The surface this nanobody covers on HypA, an archaeal hydrogenase maturation factor, is a helix lying beside the edge of a β-strand. The strand offers backbone hydrogen bonds and some charged side chains, while hydrophobic residues line the groove between strand and helix.

Target sequence: MHEFSVMGQIVDSILEEAKKRQATKVESVDLELGDYTMLGEEQLRFAFQVLTKDTILANAALNVKHLKGRVKCRCGYDGNVPVGDDTLHKIAPILECPKCKGAAEIVEGRECIVRNIRMVVPDV

Starting binder: EVQLVESGGGVVQPGGSLRLSCAASGFTLSKYRMYWYRQAAGIERELIASILPDGGIDYVDSVKGRFTISRDNSENTMYLQMNSLRAEDTGLYYCASIPIKVRGGVPISFQYWGQGTLVTVSS

Structure prediction before any mutation:
């Protein structure tokens, strides 16, 4: 499952950082999910719940914001191309420029960004 | 190792000016998007300014015309010049960047933060 692989990498990275900082608790994780990643938020939340069980992330809030995609085209178009449910989970979807119908270049919305991790670190 | 260190905060009167610095290490600042955020007490961190590798700059409306973002690539440092300061500008100021991307089919990135520098605008 693509969402489990992505969330697994995120969780492993957060746990590694938490160990480096000797954190005793992770309170929340802020995630920005690009529209052109073709990832489902509900599936990512389920993966987070499963993969964080019995870890210091187990009760952490997962805060998800969506990042609108942005494309550019040779014809001069610069803007959003909406993705519908029919593009979700498609292999290599092609985003058409709404102006000229040519293939548009994705300039934003391809990635999943961990914006912030709120941890409790003990006083030393 | 990626590190961001803010400095230049302090106490200033309304109408005054401060210049914040963000010194970066572990990456070349000019190759990545750089951000300034602020956080007033009890409020979420607010993005206030950004600078792109190509020099594109954006500000939120509340600081346009008063704050100026810039960078000195030879010092690997970003700046925020804050003029005409107001009481509502009081808060912790953070710089941030996304200098490292995790490999894979879907790009996964982590935003790194400095520890913050406090700006207090009071009479």

Every structure and binding effect discussed here is predicted by computation, and none is measured. Residues are numbered sequentially along each chain, not by an antibody scheme.

The binder works mainly through its CDR3 loop, where Pro107, Ser109 and Gln111 pair their backbone with the target's Cys112 and Val114. Each trial edits the baseline, meaning the best binder so far.

Problem: The binder's Pro107 rests against target Glu111 and shares a backbone hydrogen bond with target Cys112. Does predicted binding get worse or better with Pro107→Lys?

Solution: Worse, most likely, so the baseline stays. The variant has no reliably modelled position on the target. Proline's ring may hold the backbone in a shape suited to strand pairing.

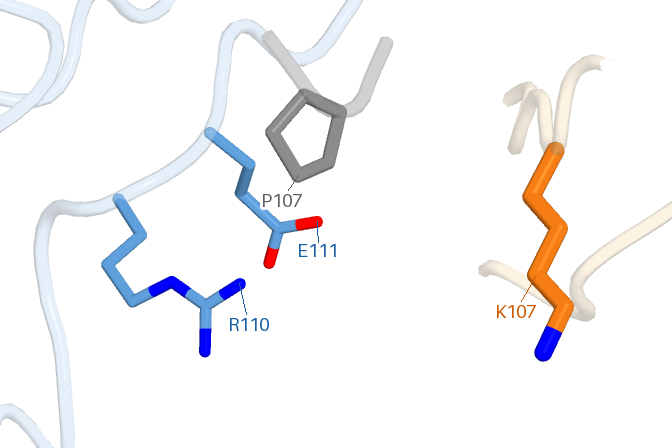
Pro107→Lys is overlaid on the baseline pose, with the old side chain gray, the new one orange, and target Arg110 and Glu111 blue. Only one of the repeated predictions is pictured each time, with dashes for its possible hydrogen bonds; the text follows the consensus of the predictions, so the two can differ.

Problem: The binder's Ile98, in CDR3, leans on target Ile113. Is the Ile98→Asn variant predicted to bind more strongly?

Solution: Yes, it appears to, and it becomes the baseline. Asn98 only grazes target Ile113 and Arg115. Binder Val102 now meets target Gln9, while binder Ser109 loses its packing against target Ile113. The loop may settle differently, but these contacts do not clearly explain the gain.

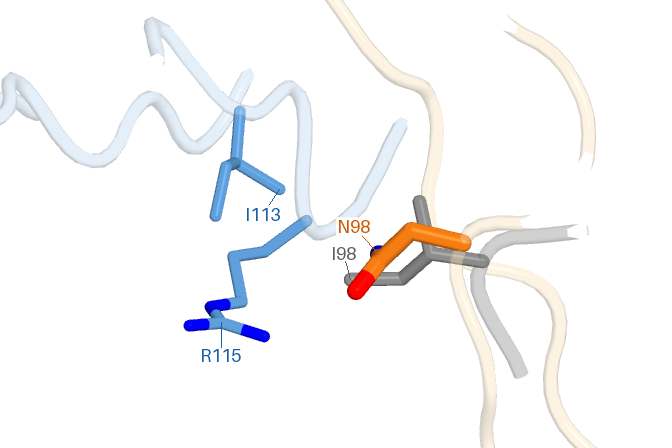
Ile98→Asn is shown beside target Ile113 and Arg115.

Problem: Binder Asn98 makes only those faint contacts, while binder Ser109 hydrogen-bonds to target Glu111 and pairs with the strand. Does Asn98→Leu with Ser109→Tyr strengthen binding?

Solution: Yes, predicted binding strengthens, and both edits carry forward. Leu98 packs against target Ile113, and Tyr109 covers target Glu111 and Ile113 while keeping the backbone bonds. Binder Phe110 now reaches target Ile14 and Ile117. Binder Arg33 moves its salt bridge from target Glu108 to Glu111, replacing binder Lys101 there. Fuller packing may help, though neither edit can be credited alone.

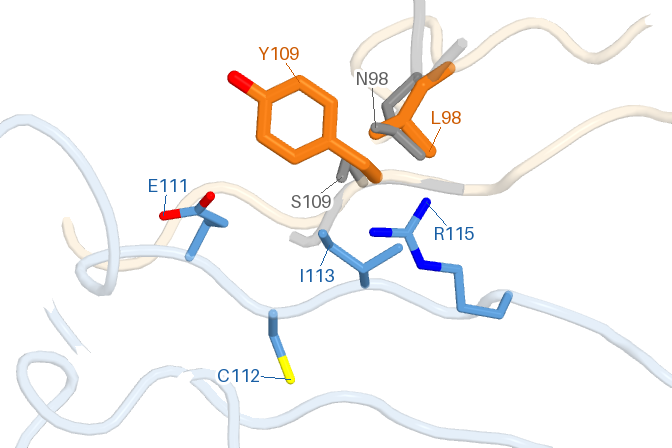
Asn98→Leu and Ser109→Tyr appear with target Glu111, Cys112, Ile113 and Arg115.

Problem: Binder Val102 touches target Gln9, and binder Phe110 nestles among target Ile10, Ser13, Ile14, Val114 and Ile117. Should Val102→Tyr with Phe110→Tyr be avoided?

Solution: Yes, computed binding drops sharply, and the pair is discarded. The binder adopts a different pose, with Tyr102 lacking a steady partner and Tyr110 packing against and hydrogen-bonding to target Arg110. Burying a hydroxyl in the largely hydrophobic groove may be too costly.

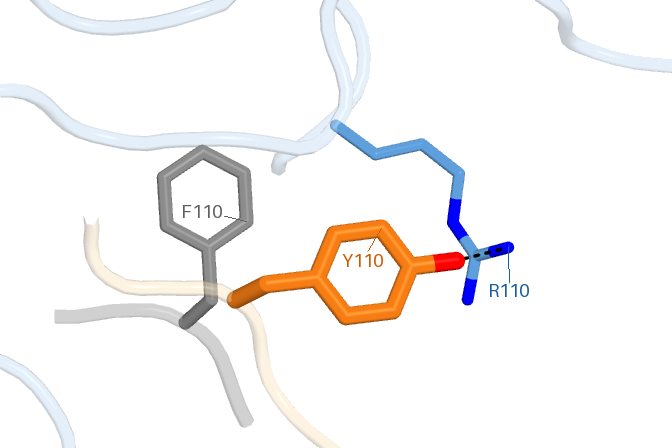
Phe110→Tyr is shown near target Arg110, with the old binder laid onto the new pose.

Problem: Binder Val102 contacts target Gln9, and binder Val106 sits on target Val6, Thr37 and Leu39. Does the variant with Val102→Ala and Val106→Pro lose affinity?

Solution: No, predicted affinity is about the same, and the baseline is unchanged. Ala102 scarcely reaches target Gln9, while Pro106 keeps all three of valine's partners. That patch seems to accept either compact, nonpolar side chain.

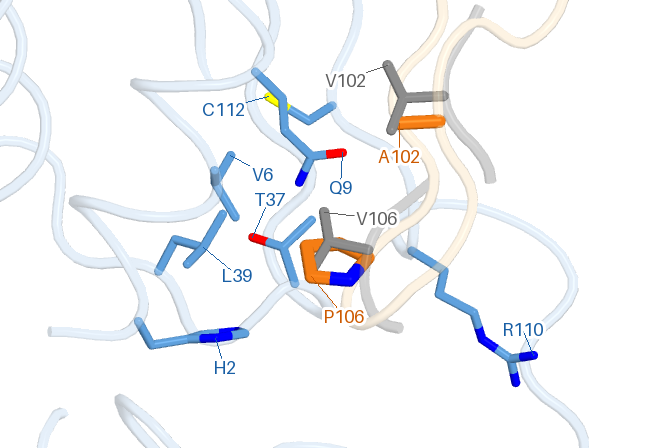
Val102→Ala and Val106→Pro appear with target residues including Val6, Gln9, Thr37 and Leu39.

Problem: Binder Tyr35, in CDR1, brushes target Arg115, and binder Tyr112, in CDR3, brushes target Glu17. Would you expect worse or better binding from Tyr35→Glu with Tyr112→Arg?

Solution: Far worse, by prediction, so neither edit is kept. No dependable pose emerges. Such light contacts hardly explain the loss, though one or both rings may support the binder's own loop.

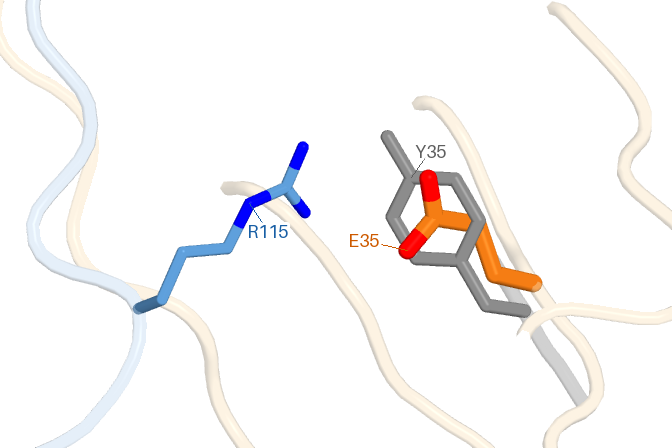
Tyr35→Glu is shown with target Arg115.

Problem: Binder Tyr109 covers target Glu111 and Ile113, while binder Gln111 packs against and hydrogen-bonds to target Arg115. Is Tyr109→Ser with Gln111→Met predicted to bind more strongly?

Solution: No, it appears to bind more weakly, and the baseline holds. Strand pairing survives, and Ser109 trades packing for a hydrogen bond to target Glu111. Met111 lies against target Arg115 without the hydrogen bond, a plausible cost, and binder Phe110 loses target Ile14.

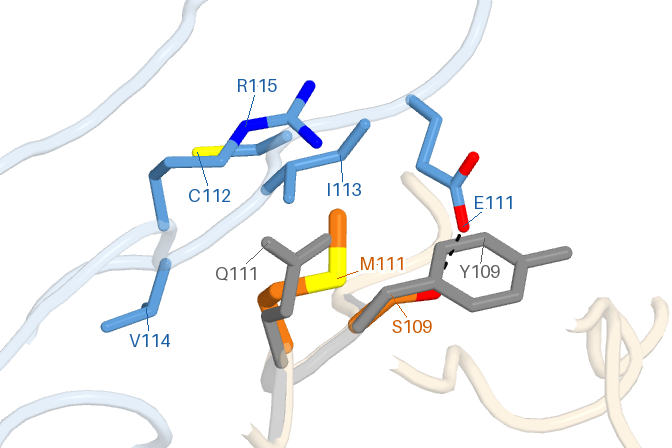
Tyr109→Ser and Gln111→Met appear along target Glu111 through Arg115.

Problem: Binder Arg33, in CDR1, forms a salt bridge with target Glu111, and binder Lys101 rests on target Ser13. Does Arg33→Asn with Lys101→Phe strengthen binding?

Solution: No, modelled binding gets much weaker, and both edits are dropped. The binder cannot be placed with confidence. Removing two positive charges, including the salt-bridge partner, may weaken attraction to the target's nearby glutamates.

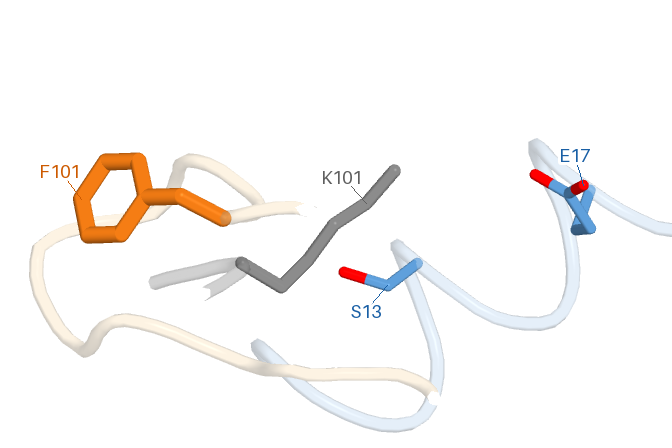
Lys101→Phe is overlaid on the baseline pose near target Ser13 and Glu17.

Problem: Binder Tyr35 skims target Arg115, and binder Tyr109 lies across target Glu111 and Ile113. Should we avoid Tyr35→Phe with Tyr109→Trp?

Solution: Yes, predicted binding falls steeply, so we keep the baseline. No trustworthy pose results, although both residues stay aromatic. Tryptophan may be too bulky beside the strand, or the hydroxyl of Tyr35 may matter.

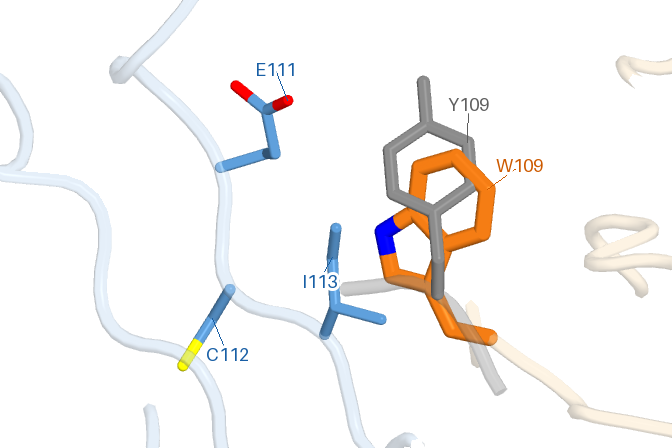
Tyr109→Trp is overlaid on the baseline pose beside target Glu111, Cys112 and Ile113.

Problem: Binder Gln111 pairs with the backbone of target Val114 and hydrogen-bonds to target Arg115. Does Gln111→Met on its own lose affinity?

Solution: Yes, much of the predicted affinity is lost, and the edit is rejected. Met111 keeps the backbone bond and packing, but the hydrogen bond to target Arg115 disappears, as does binder Phe110's contact with target Ile14. Glutamine's amide therefore seems important. The contacts do not explain why the loss is milder when Tyr109→Ser accompanies this edit.

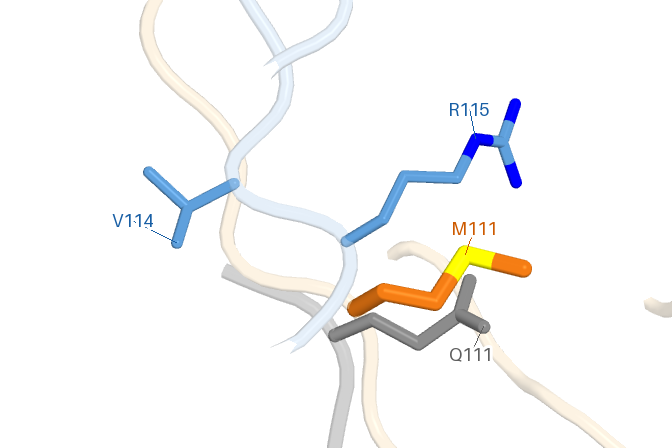
Gln111→Met is shown beside target Val114 and Arg115.

Problem: Binder Phe110 fills the groove between helix and strand, and binder Gln111 engages target Val114 and Arg115. Does binding get worse or better with Phe110→Val and Gln111→Asp?

Solution: Much worse, the prediction says, and the baseline stands. Without a reliable pose, we can only infer that valine underfills the groove or that aspartate, despite a charge that suits arginine, is too short to replace glutamine.

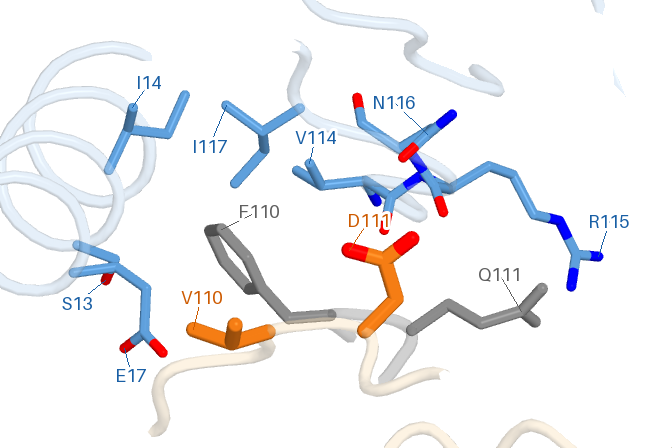
Phe110→Val and Gln111→Asp are overlaid on the baseline pose near target residues including Ile14, Val114, Arg115 and Ile117.

Problem: Binder Leu98 sits against target Ile113. Is Leu98→Lys predicted to bind more strongly?

Solution: No, it appears to bind far more weakly, so leucine stays. The variant's placement is uncertain. Since polar asparagine is acceptable here, the likelier trouble is lysine's positive charge, close to target Ile113 and the like-charged Arg115.

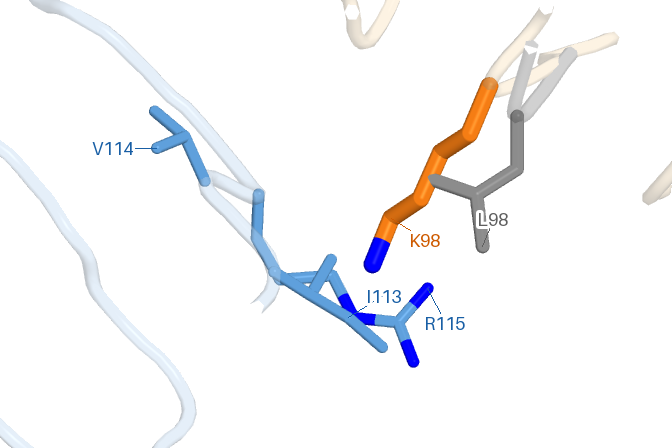
Leu98→Lys is overlaid on the baseline pose beside target Ile113, Val114 and Arg115.

Problem: Binder Tyr35 lightly contacts target Arg115, and binder Val102 leans on target Gln9. Does Tyr35→Ser with Val102→Leu strengthen binding?

Solution: No, computed binding weakens greatly, and neither edit carries forward. Leu102 still meets target Gln9, and binder Arg103 gains a backbone hydrogen bond to that residue. However, Ser35 has no stable target contact, binder Arg33 loses its salt bridge, and binder Tyr109 leaves target Ile113. Tyr35 may help position those binder residues.

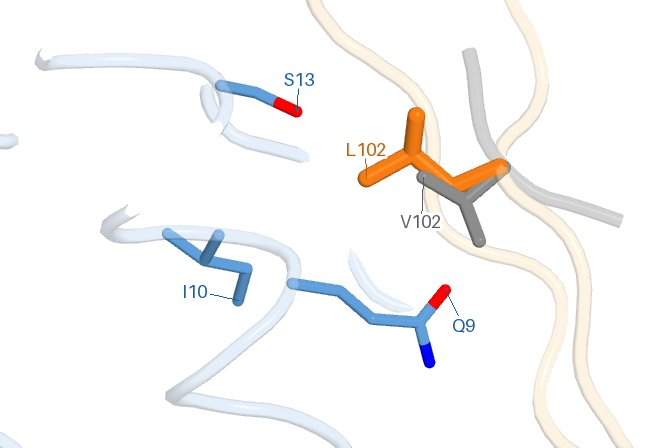
Val102→Leu is shown with target Gln9, Ile10 and Ser13.

Problem: Binder Lys101 touches target Ser13, and binder Ile108 packs against target Gln9 and Ile10. Should Lys101→Trp with Ile108→Met be avoided?

Solution: Yes, expected binding drops heavily, and the baseline remains. No convincing pose is found. Tryptophan may crowd the helix, or flexible methionine may fit less snugly than branched isoleucine.

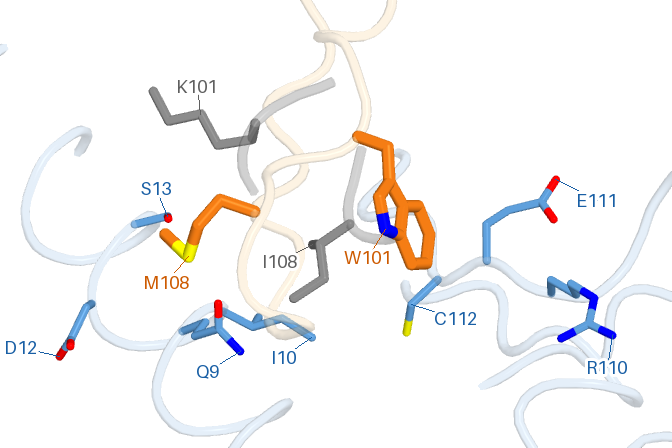
Lys101→Trp and Ile108→Met are overlaid on the baseline pose near target residues including Gln9, Ile10 and Ser13.

Problem: Binder Pro107 meets target Glu111 and Cys112, while binder Phe110 reaches groove residues including target Ile10, Ile14 and Ile117. Does Pro107→Arg with Phe110→Leu lose affinity?

Solution: Yes, the predicted loss is large, and the pair is set aside. The pose is too uncertain to read contacts from. Losing proline's rigidity or phenylalanine's broad ring could each be responsible, in keeping with earlier trials.

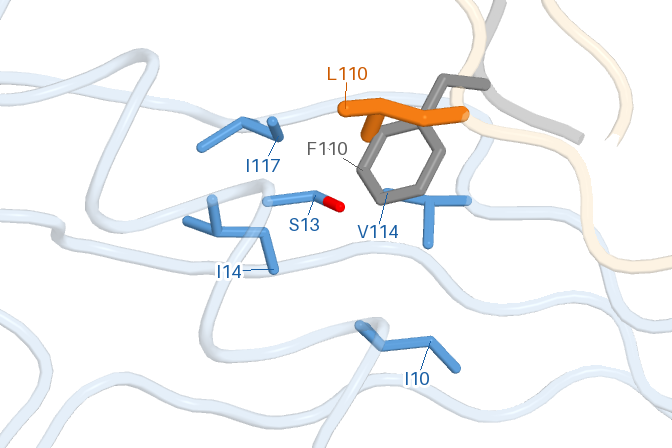
Phe110→Leu appears among target Ile10, Ser13, Ile14, Val114 and Ile117.

Problem: Binder Val102 rests on target Gln9, and binder Tyr112 just reaches target Glu17. Can you tell whether binding gets worse or better with Val102→His and Tyr112→Gln?

Solution: Far better, by prediction, and this becomes the baseline. His102 keeps the packing and adds hydrogen bonds to target Ser13 and the backbone of target Gln9. Gln112 has no lasting target contact. Histidine's ring nitrogens plausibly suit this polar stretch of helix, although the trial does not separate the two edits.

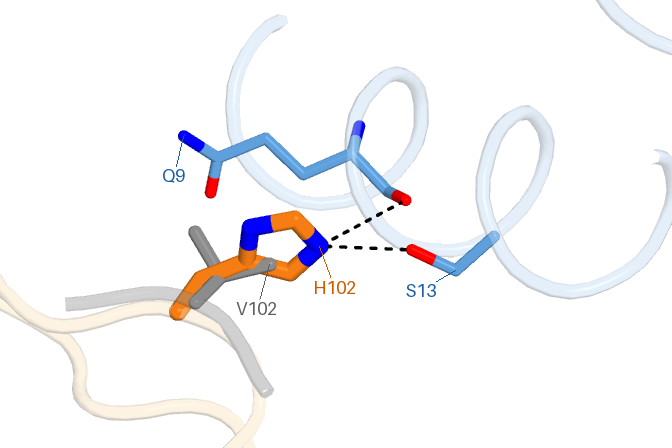
Val102→His is shown beside target Gln9 and Ser13.

Problem: Binder Arg33 forms its salt bridge with target Glu111, and binder His102 hydrogen-bonds to target Gln9 and Ser13. Is Arg33→Pro with His102→Phe predicted to bind more strongly?

Solution: No, it appears to bind much more weakly, and the baseline is retained. Pro33 loses steady contact with the target, and Phe102 touches target Gln9 without hydrogen bonds. The pose shifts, separating binder Lys101 from target Ser13, and binder Val106 and Ile108 from target Val6. The lost polar links probably help anchor the binder.

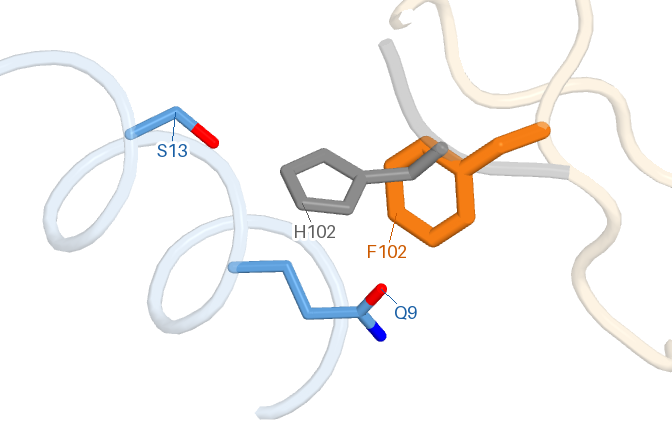
His102→Phe is shown beside target Gln9 and Ser13.

The best design overall carries Ile98→Leu, Val102→His, Ser109→Tyr and Tyr112→Gln. It is predicted to bind far better than the start, with a confidently modelled interface.

Final binder: EVQLVESGGGVVQPGGSLRLSCAASGFTLSKYRMYWYRQAAGIERELIASILPDGGIDYVDSVKGRFTISRDNSENTMYLQMNSLRAEDTGLYYCASLPIKHRGGVPIYFQQWGQGTLVTVSS

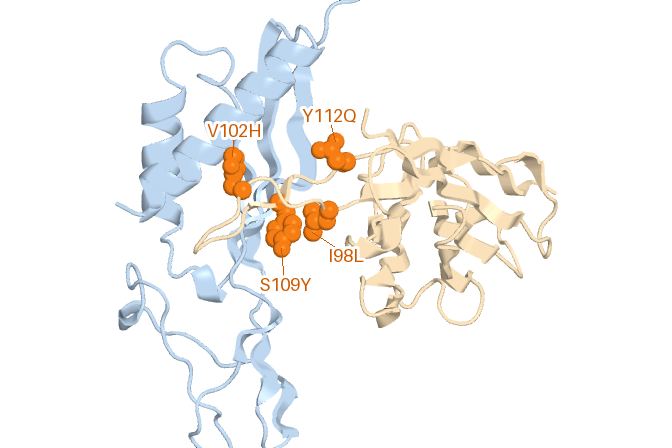
The final complex shows the target in pale blue and the binder in pale orange, with side chains that differ from the start as orange spheres.

What, then, does this target want? The predictions favor a CDR3 whose Pro107, Tyr109 and Gln111 pair with the backbone of target Cys112 and Val114. Beside that pairing they favor nonpolar side chains on the binder: Phe110 in the groove, Ile108 against the helix, valine or proline at 106, and Leu98 together with Tyr109 over target Ile113.

Around this core, they favor matched polar partners. Binder Gln111 bonds to target Arg115, binder His102 to target Gln9 and Ser13, and binder Arg33 to target Glu111. From the binder's framework, Glu44 forms a salt bridge with target Arg118, and Trp113 bonds to the backbone of target Arg115.

The clearest things to avoid, each tested alone, are lysine at binder positions 98 or 107 and methionine at 111. Paired edits also argue, less directly, against replacing the binder's Arg33, Tyr35, Lys101 or Phe110, and even swapping one aromatic ring for another should not be assumed safe.